Point mutations in a nanobody designed against a C-type lysozyme inhibitor domain

The starting nanobody (VHH, 126 residues) covered a surface formed mostly by loops on its target, a C-type lysozyme inhibitor domain-containing protein from Rhodobacterales. Charged and hydrophobic side chains both lay within this patch. Every structure and every effect on binding described here came from computation, not experiment.

Target sequence, possibly one domain of the protein: MQKTLTLTLTLATLISTATVAVADRAMVSDHGVVYSETAFDSGSRLVRANETITLTDRCTAKIDGKGNGSWRWNAGGTEVTVGTYAVRFDDVPLISMMACAS

Starting binder: QVQLVESGGGLVQAGGSLRLSCAASGRTFLINSMGWFRQAPGKEREIVGAISWPFGKTYYADSVRGRVTISRDYAQNTVYLQMNSLKPEDTAVYYCAASPTARIKYMLNEAYIPYWGQGTQVTVSS

Co-folded model of the target and the binder:
């Protein structure tokens, strides 16, 4: 649910009235995969074709279709881990500063 | 989205000190780095220094190294530029800049910095 609310949506070219949600920025993995990042109150969501990663300020992560895991950041960047699957980023997600530092 | 307002500029004698402030408002959780740039008359805008708080890094341009300090308020909405031993060549409009990046290296290229203040004039007289 977005604040700019009434509702609601996500795309540039629309025939009906909907709230267009845009990403706050691009977030690029260490392997060059581009995610659209959108911050919310307690976390951040990273979206690309066929993959949605949800990160929280409680250091939890969810990857749709892969399950739940965790994430952390330090001077080397950000790592998201779900089971044996991992995604790494050079930058940090748009989450409250100091959350989940290691 | 994010608004930046500089204050603290003015006229100061050479050898003096001045402290600039930059207050951020709006969606400030989007900011992980802030910095100061300056533009003297007839010159290109140049970085003065920058700070990234997730990684605790600072950068200062060689022209000001040892004479300036960037610091951040506990509340994370304000950064300061303390300038000491001011010289006439420090005369410029000083701009606050802010970015979502946590990496200070991405503050060095102003073309990728999305948020800018209006600028505050600093004039150093002899």
């Amino acid at each position: 649910m977005q604040k700019t609310l009434t509702l609601t949506l996500t795309l540039a070219t629309l025939i009906s009235t909907a709230t267009v949600a845009v990403a706050d920025r691009a977030m690029v993995s260490d392997h060059g995969v581009v995610y659209s990042e959108t911050a919310f109150d307690s976390g951040s969501r990273l979206v690309r074709a066929n993959e949605t990663i949800t990160l929280t300020d409680r250091c939890t992560a969810k990857i749709d279709g892969k399950g739940n895991g965790s994430w952390r950041w330090n001077a080397g960047g950000t790592e998201v881990t779900v089971g044996t699957y991992a995604v790494r980023f050079d930058d940090v997600p748009l989450i409250s500063m100091m959350a989940c530092a290691s | 989205q994010v608004q930046l307002v500089e204050s603290g500029g003015g006229l100061v004698q050479a050898g003096g000190s001045l402290r600039l402030s930059c207050a951020a408002s709006g969606r400030t959780f989007l900011i992980n780095s802030m910095g100061w740039f300056r533009q003297a008359p007839g010159k290109e805008r140049e970085i003065v220094g920058a700070i990234s708080w997730p990684f605790g890094k600072t950068y200062y341009a060689d022209s000001v190294r040892g004479r300036v300090t960037i610091s951040r308020d506990y509340a994370q909405n304000t950064v300061y530029l303390q300038m000491n031993s001011l010289k006439p060549e420090d005369t410029a409009v000083y701009y606050c800049a802010a970015s979502p990046t946590a990496r200070i290296k991405y503050m060095l290229n102003e073309a990728y910095i999305p948020y800018w203040g209006q600028g505050t004039q600093v004039t150093v007289s002899s």

Residues were numbered sequentially along each chain, not by an antibody scheme. Each variant carried one binder mutation and was compared with the parent sequence, meaning the best design up to that point.

Variant 1. For A102H in CDR3, the prediction was, in a word, worse. Binder A102 had made a backbone hydrogen bond to target D91 and rested against target V92, whereas the histidine could not be placed reliably. The site may have lacked room for a ring, and alanine was retained.

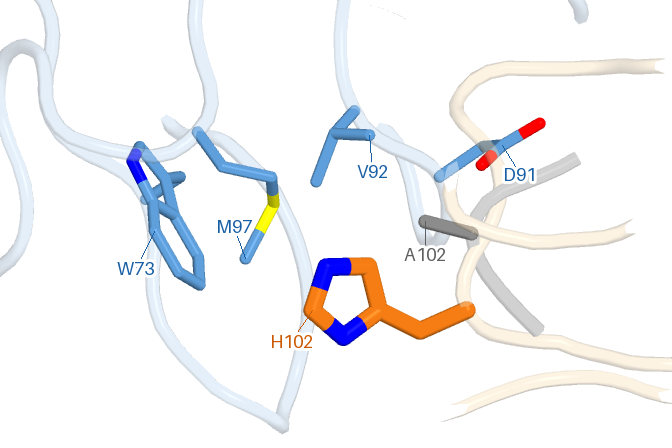
Binder mutation A102H, with the old side chain in gray, the new one in orange, and target W73, D91, V92 and M97 in blue. Dashes in these pictures mark polar contacts in a single prediction; the description keeps to bonds found in a majority of the models.

Variant 2. Computationally, the binder carrying T101S in CDR3 bound more favorably than the parent sequence. Serine preserved the hydrogen bond to target D91, while the binder shifted on the target and its Y106 lost a hydrogen bond to target D90. Removing the threonine methyl group may have let the loop settle more comfortably. T101S was carried forward.

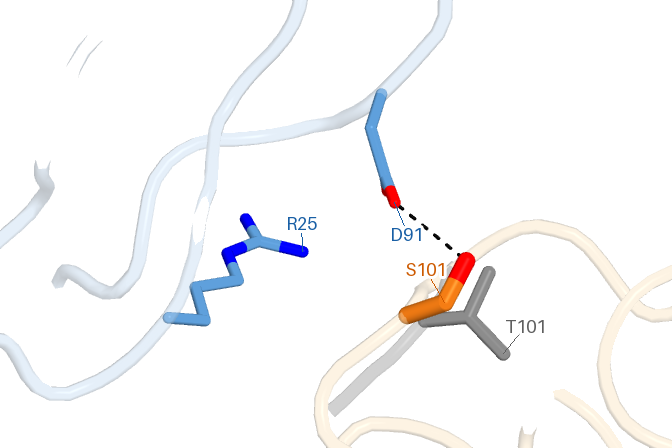
Binder mutation T101S beside target R25 and D91.

Variant 3. R103K in CDR3 was flagged for a predicted loss of affinity and was not kept. Binder R103 had formed a salt bridge with target D90 and hydrogen bonds to the backbone of target A75 and D90. Lysine merely lay against D90, suggesting that positive charge could not replace the branched hydrogen-bonding group of arginine. Elsewhere, binder K105 lost its salt bridge to target D90, and binder R27 gained a hydrogen bond to the backbone of target A39.

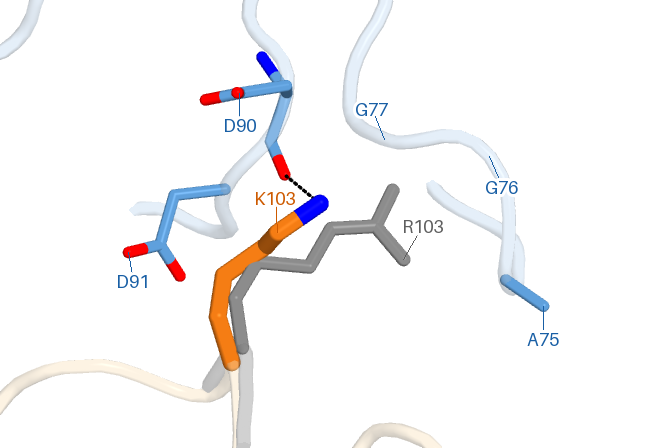
Binder mutation R103K with target A75, G76, G77, D90 and D91.

Variant 4. The computed effect of W53I in CDR2 was favorable for binding, and it was adopted. Binder W53 had touched target M97 in the starting design but had no stable partner in the parent sequence, and isoleucine only grazed target M98. Binder R27 gained the bond to target A39, and binder K105 lost its salt bridge to target D90. Both changes had also accompanied the unfavorable R103K, so the contacts did not readily explain the gain.

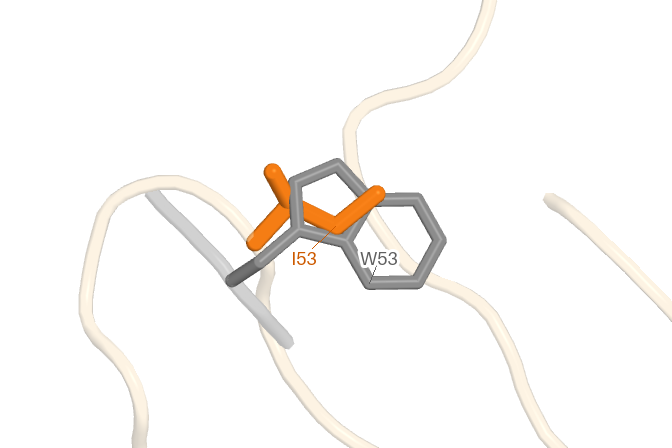
Binder mutation W53I, with no target residue near enough to be drawn.

Variant 5. What S99G in CDR3 did, in essence, was strengthen predicted binding. Neither serine nor glycine engaged the target consistently, but binder F29 in CDR1 newly packed against target F40 and D41. The freer backbone of glycine may have allowed the loops to adjust. S99G joined the parent sequence.

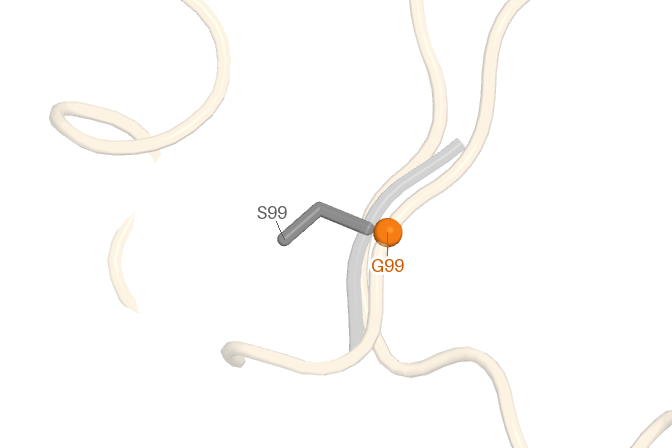
Binder mutation S99G, with no target residue within drawing range.

Variant 6. The prediction for P100D in CDR3 was best summarized as neutral, and proline stayed. Aspartate kept the backbone hydrogen bond and packing with target R25 and added a salt bridge to it. However, binder F29 lost contact with target S96, as did binder Y74 with target M98. These losses, or the cost of stripping water from a carboxylate, may have offset the new charge pair.

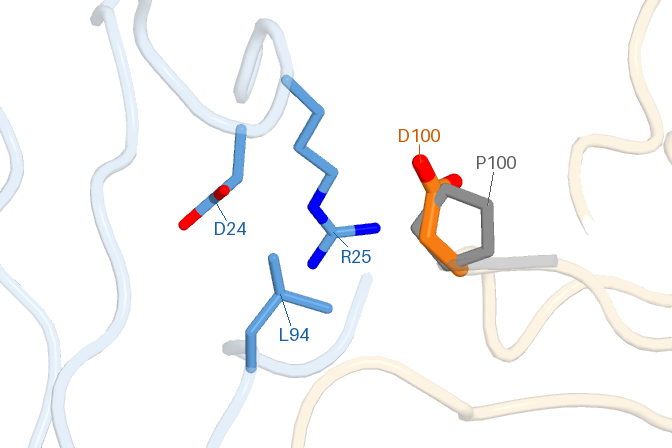
Binder mutation P100D with target D24, R25 and L94.

Variant 7. As modelled, the binder carrying F55L in CDR2 bound comparably to the parent sequence. The phenylalanine had spanned target W73, N74, A75 and V92, whereas leucine reached only W73. The wider coverage of the ring apparently added little, but the parent sequence was left unchanged.

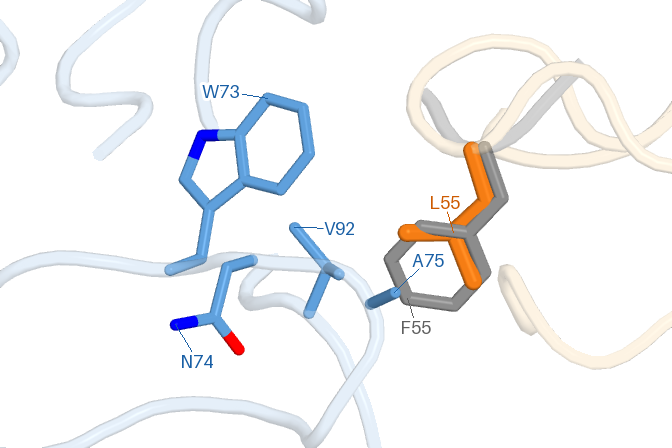
Binder mutation F55L near target W73, N74, A75 and V92.

Variant 8. The calculations flagged S101R in CDR3 as a possible loss of affinity, and it was dropped. The hydrogen bond from binder S101 to target D91 gave way to glancing contact with target R25 and D91. Binder N32 also lost a hydrogen bond to the backbone of target P93, and binder F29 and Y74 parted from target S96 and M98, respectively. Although its charge complemented D91, arginine was probably too long for this position.

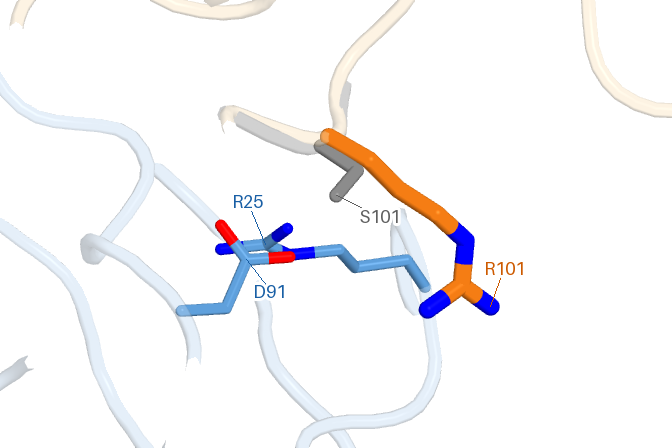
Binder mutation S101R with target R25 and D91.

Variant 9. The predicted effect of L30W in CDR1 was unfavorable for binding, so leucine remained. Binder L30 had leaned on target D24. Tryptophan kept that contact and added a hydrogen bond to D24, while binder F29 reached target I95. These added contacts did not explain the decline, although the bulky indole may have introduced strain.

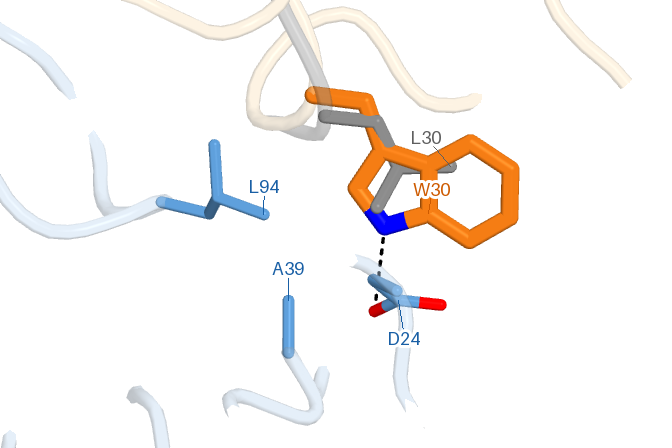
Binder mutation L30W near target D24, A39 and L94.

Variant 10. What A102K in CDR3 did was sharply reduce predicted binding, and it was discarded. In place of the alanine's backbone hydrogen bond to target D91 and its fit against target V92, lysine had no dependable modelled position. Together with A102H, this suggested a site too tight for a large side chain, even a positive one near acidic target residues.

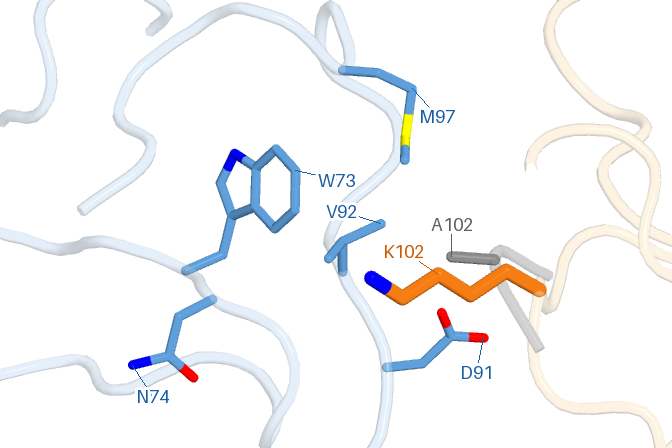
Binder mutation A102K with target W73, N74, D91, V92 and M97.

Variant 11. In short, R103P in CDR3 was predicted to be far worse, and arginine was kept. Proline only rested against target D91, giving up the salt bridge to target D90 and the hydrogen bonds to the backbone of target A75 and D90. Binder F29 lost contact with target S96, and binder N32 lost its bond to target P93. Beyond removing the polar interactions, as lysine had, the rigid ring may have distorted the loop.

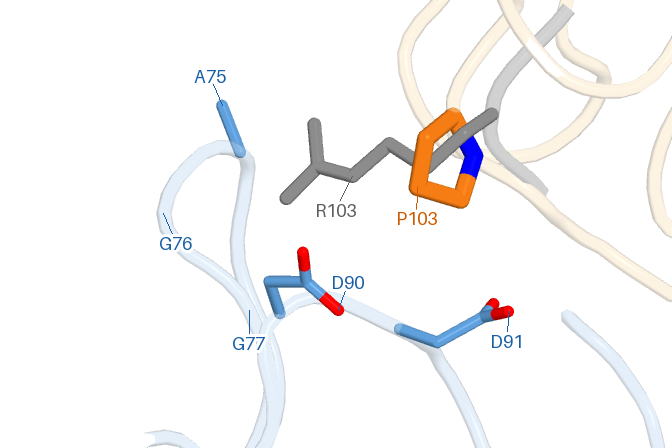
Binder mutation R103P beside target A75, G76, G77, D90 and D91.

Variant 12. Computationally, the binder with F55I in CDR2 bound about as well as the parent sequence, which was retained. Of the phenylalanine's partners, target W73, N74, A75 and V92, isoleucine kept only A75. Binder R103 meanwhile gained a hydrogen bond to the backbone of target G76. As with leucine, a smaller hydrophobic residue appeared sufficient here.

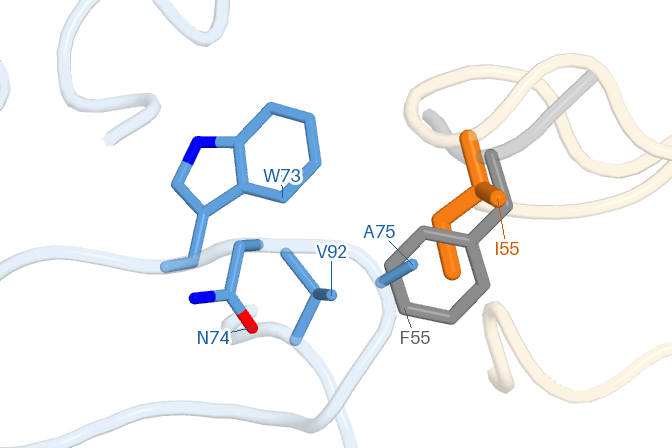
Binder mutation F55I with target W73, N74, A75 and V92.

Variant 13. P54N in CDR2 was flagged as making little difference to predicted affinity and was not adopted. Asparagine maintained the proline's packing against target W73 and extended it to target V92, while binder F29 lost contact with target S96. The gain and the loss may have balanced.

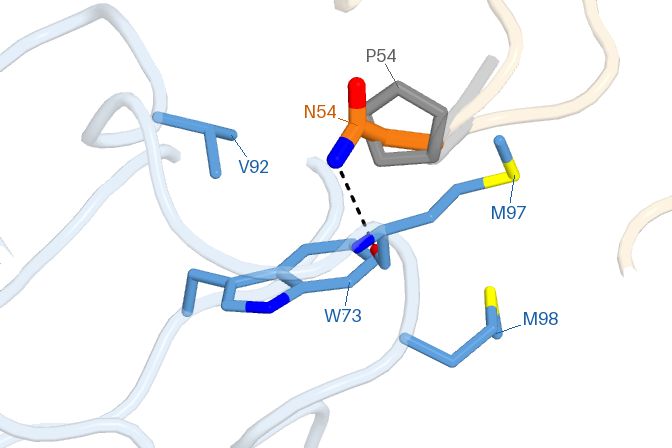
Binder mutation P54N near target W73, V92, M97 and M98.

Variant 14. The modelled effect of R27K in CDR1 was neutral for binding, and arginine stayed. Binder R27 had donated a hydrogen bond to the backbone of target A39, whereas lysine found no lasting partner. Binder F29 again separated from target S96. Neither interaction therefore seemed to contribute much.

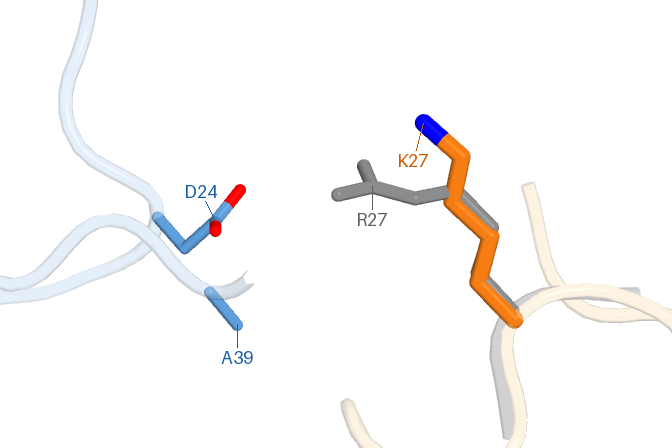
Binder mutation R27K with target D24 and A39.

Variant 15. P100T in CDR3 essentially left predicted binding as it was, and it was not carried forward. Threonine retained the backbone hydrogen bond to target R25 but packed against target L94 instead of R25. Proline, aspartate and threonine all supported that bond, which may explain why the side chain mattered so little.

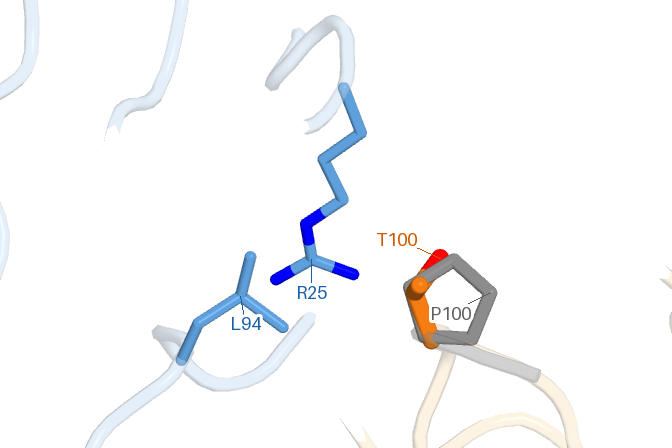
Binder mutation P100T beside target R25 and L94.

Variant 16. For P114S in CDR3, the prediction was, in a word, better, and the mutation was kept. Neither residue was in regular contact with the target, but binder F29 gained packing against target I95. Replacing proline may have relaxed the base of CDR3. The same F29 contact had appeared with the unfavorable L30W, however, so it was not a sufficient explanation.

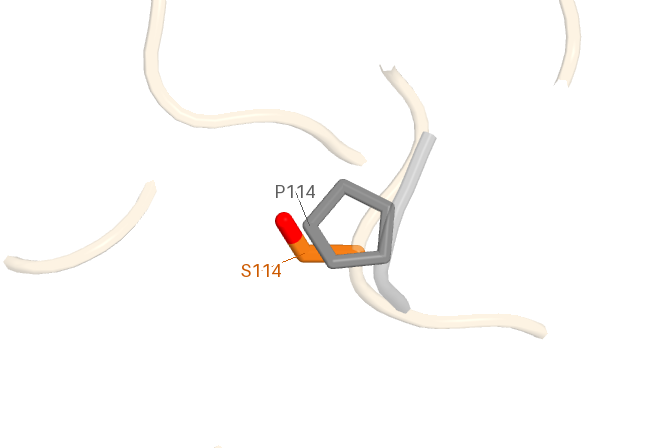
Binder mutation P114S, with no target residue close enough to be shown.

The best design combined W53I, S99G, T101S and P114S. It was predicted to bind far better than the starting nanobody, and its interface was modelled with confidence.

Final binder: QVQLVESGGGLVQAGGSLRLSCAASGRTFLINSMGWFRQAPGKEREIVGAISIPFGKTYYADSVRGRVTISRDYAQNTVYLQMNSLKPEDTAVYYCAAGPSARIKYMLNEAYISYWGQGTQVTVSS

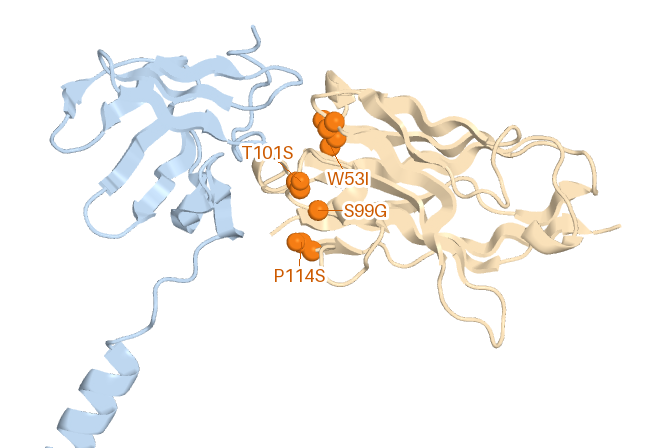
The whole final complex, with the target in pale blue, the binder in pale orange, and the side chains that differ from the start as orange spheres.

Overall, the predictions favored a binder whose CDR3 positions 101 to 103 fitted closely against the target loop from D90 to V92. They favored a small hydroxyl side chain, serine, at binder position 101 to hydrogen-bond with target D91, and alanine at 102 against target V92. At 103 they favored arginine, which paired with target D90 and bonded to the target backbone. Gains also came from binder positions 53, 99 and 114, which had little or no direct contact and presumably acted through loop shape.

Around this core, binder F29 lay across target A39, F40, D41, I95 and S96, binder N32 bonded to the backbone of target V92 and P93, and binder framework residue Y74 met target M98, although none of these was itself varied. The binder tolerated lysine at 27, asparagine at 54, leucine or isoleucine at 55, and aspartate or threonine at 100, without benefit. The choices to avoid in the binder, according to the predictions, were tryptophan at 30, arginine at 101, large side chains at 102, and replacement of R103, even by lysine.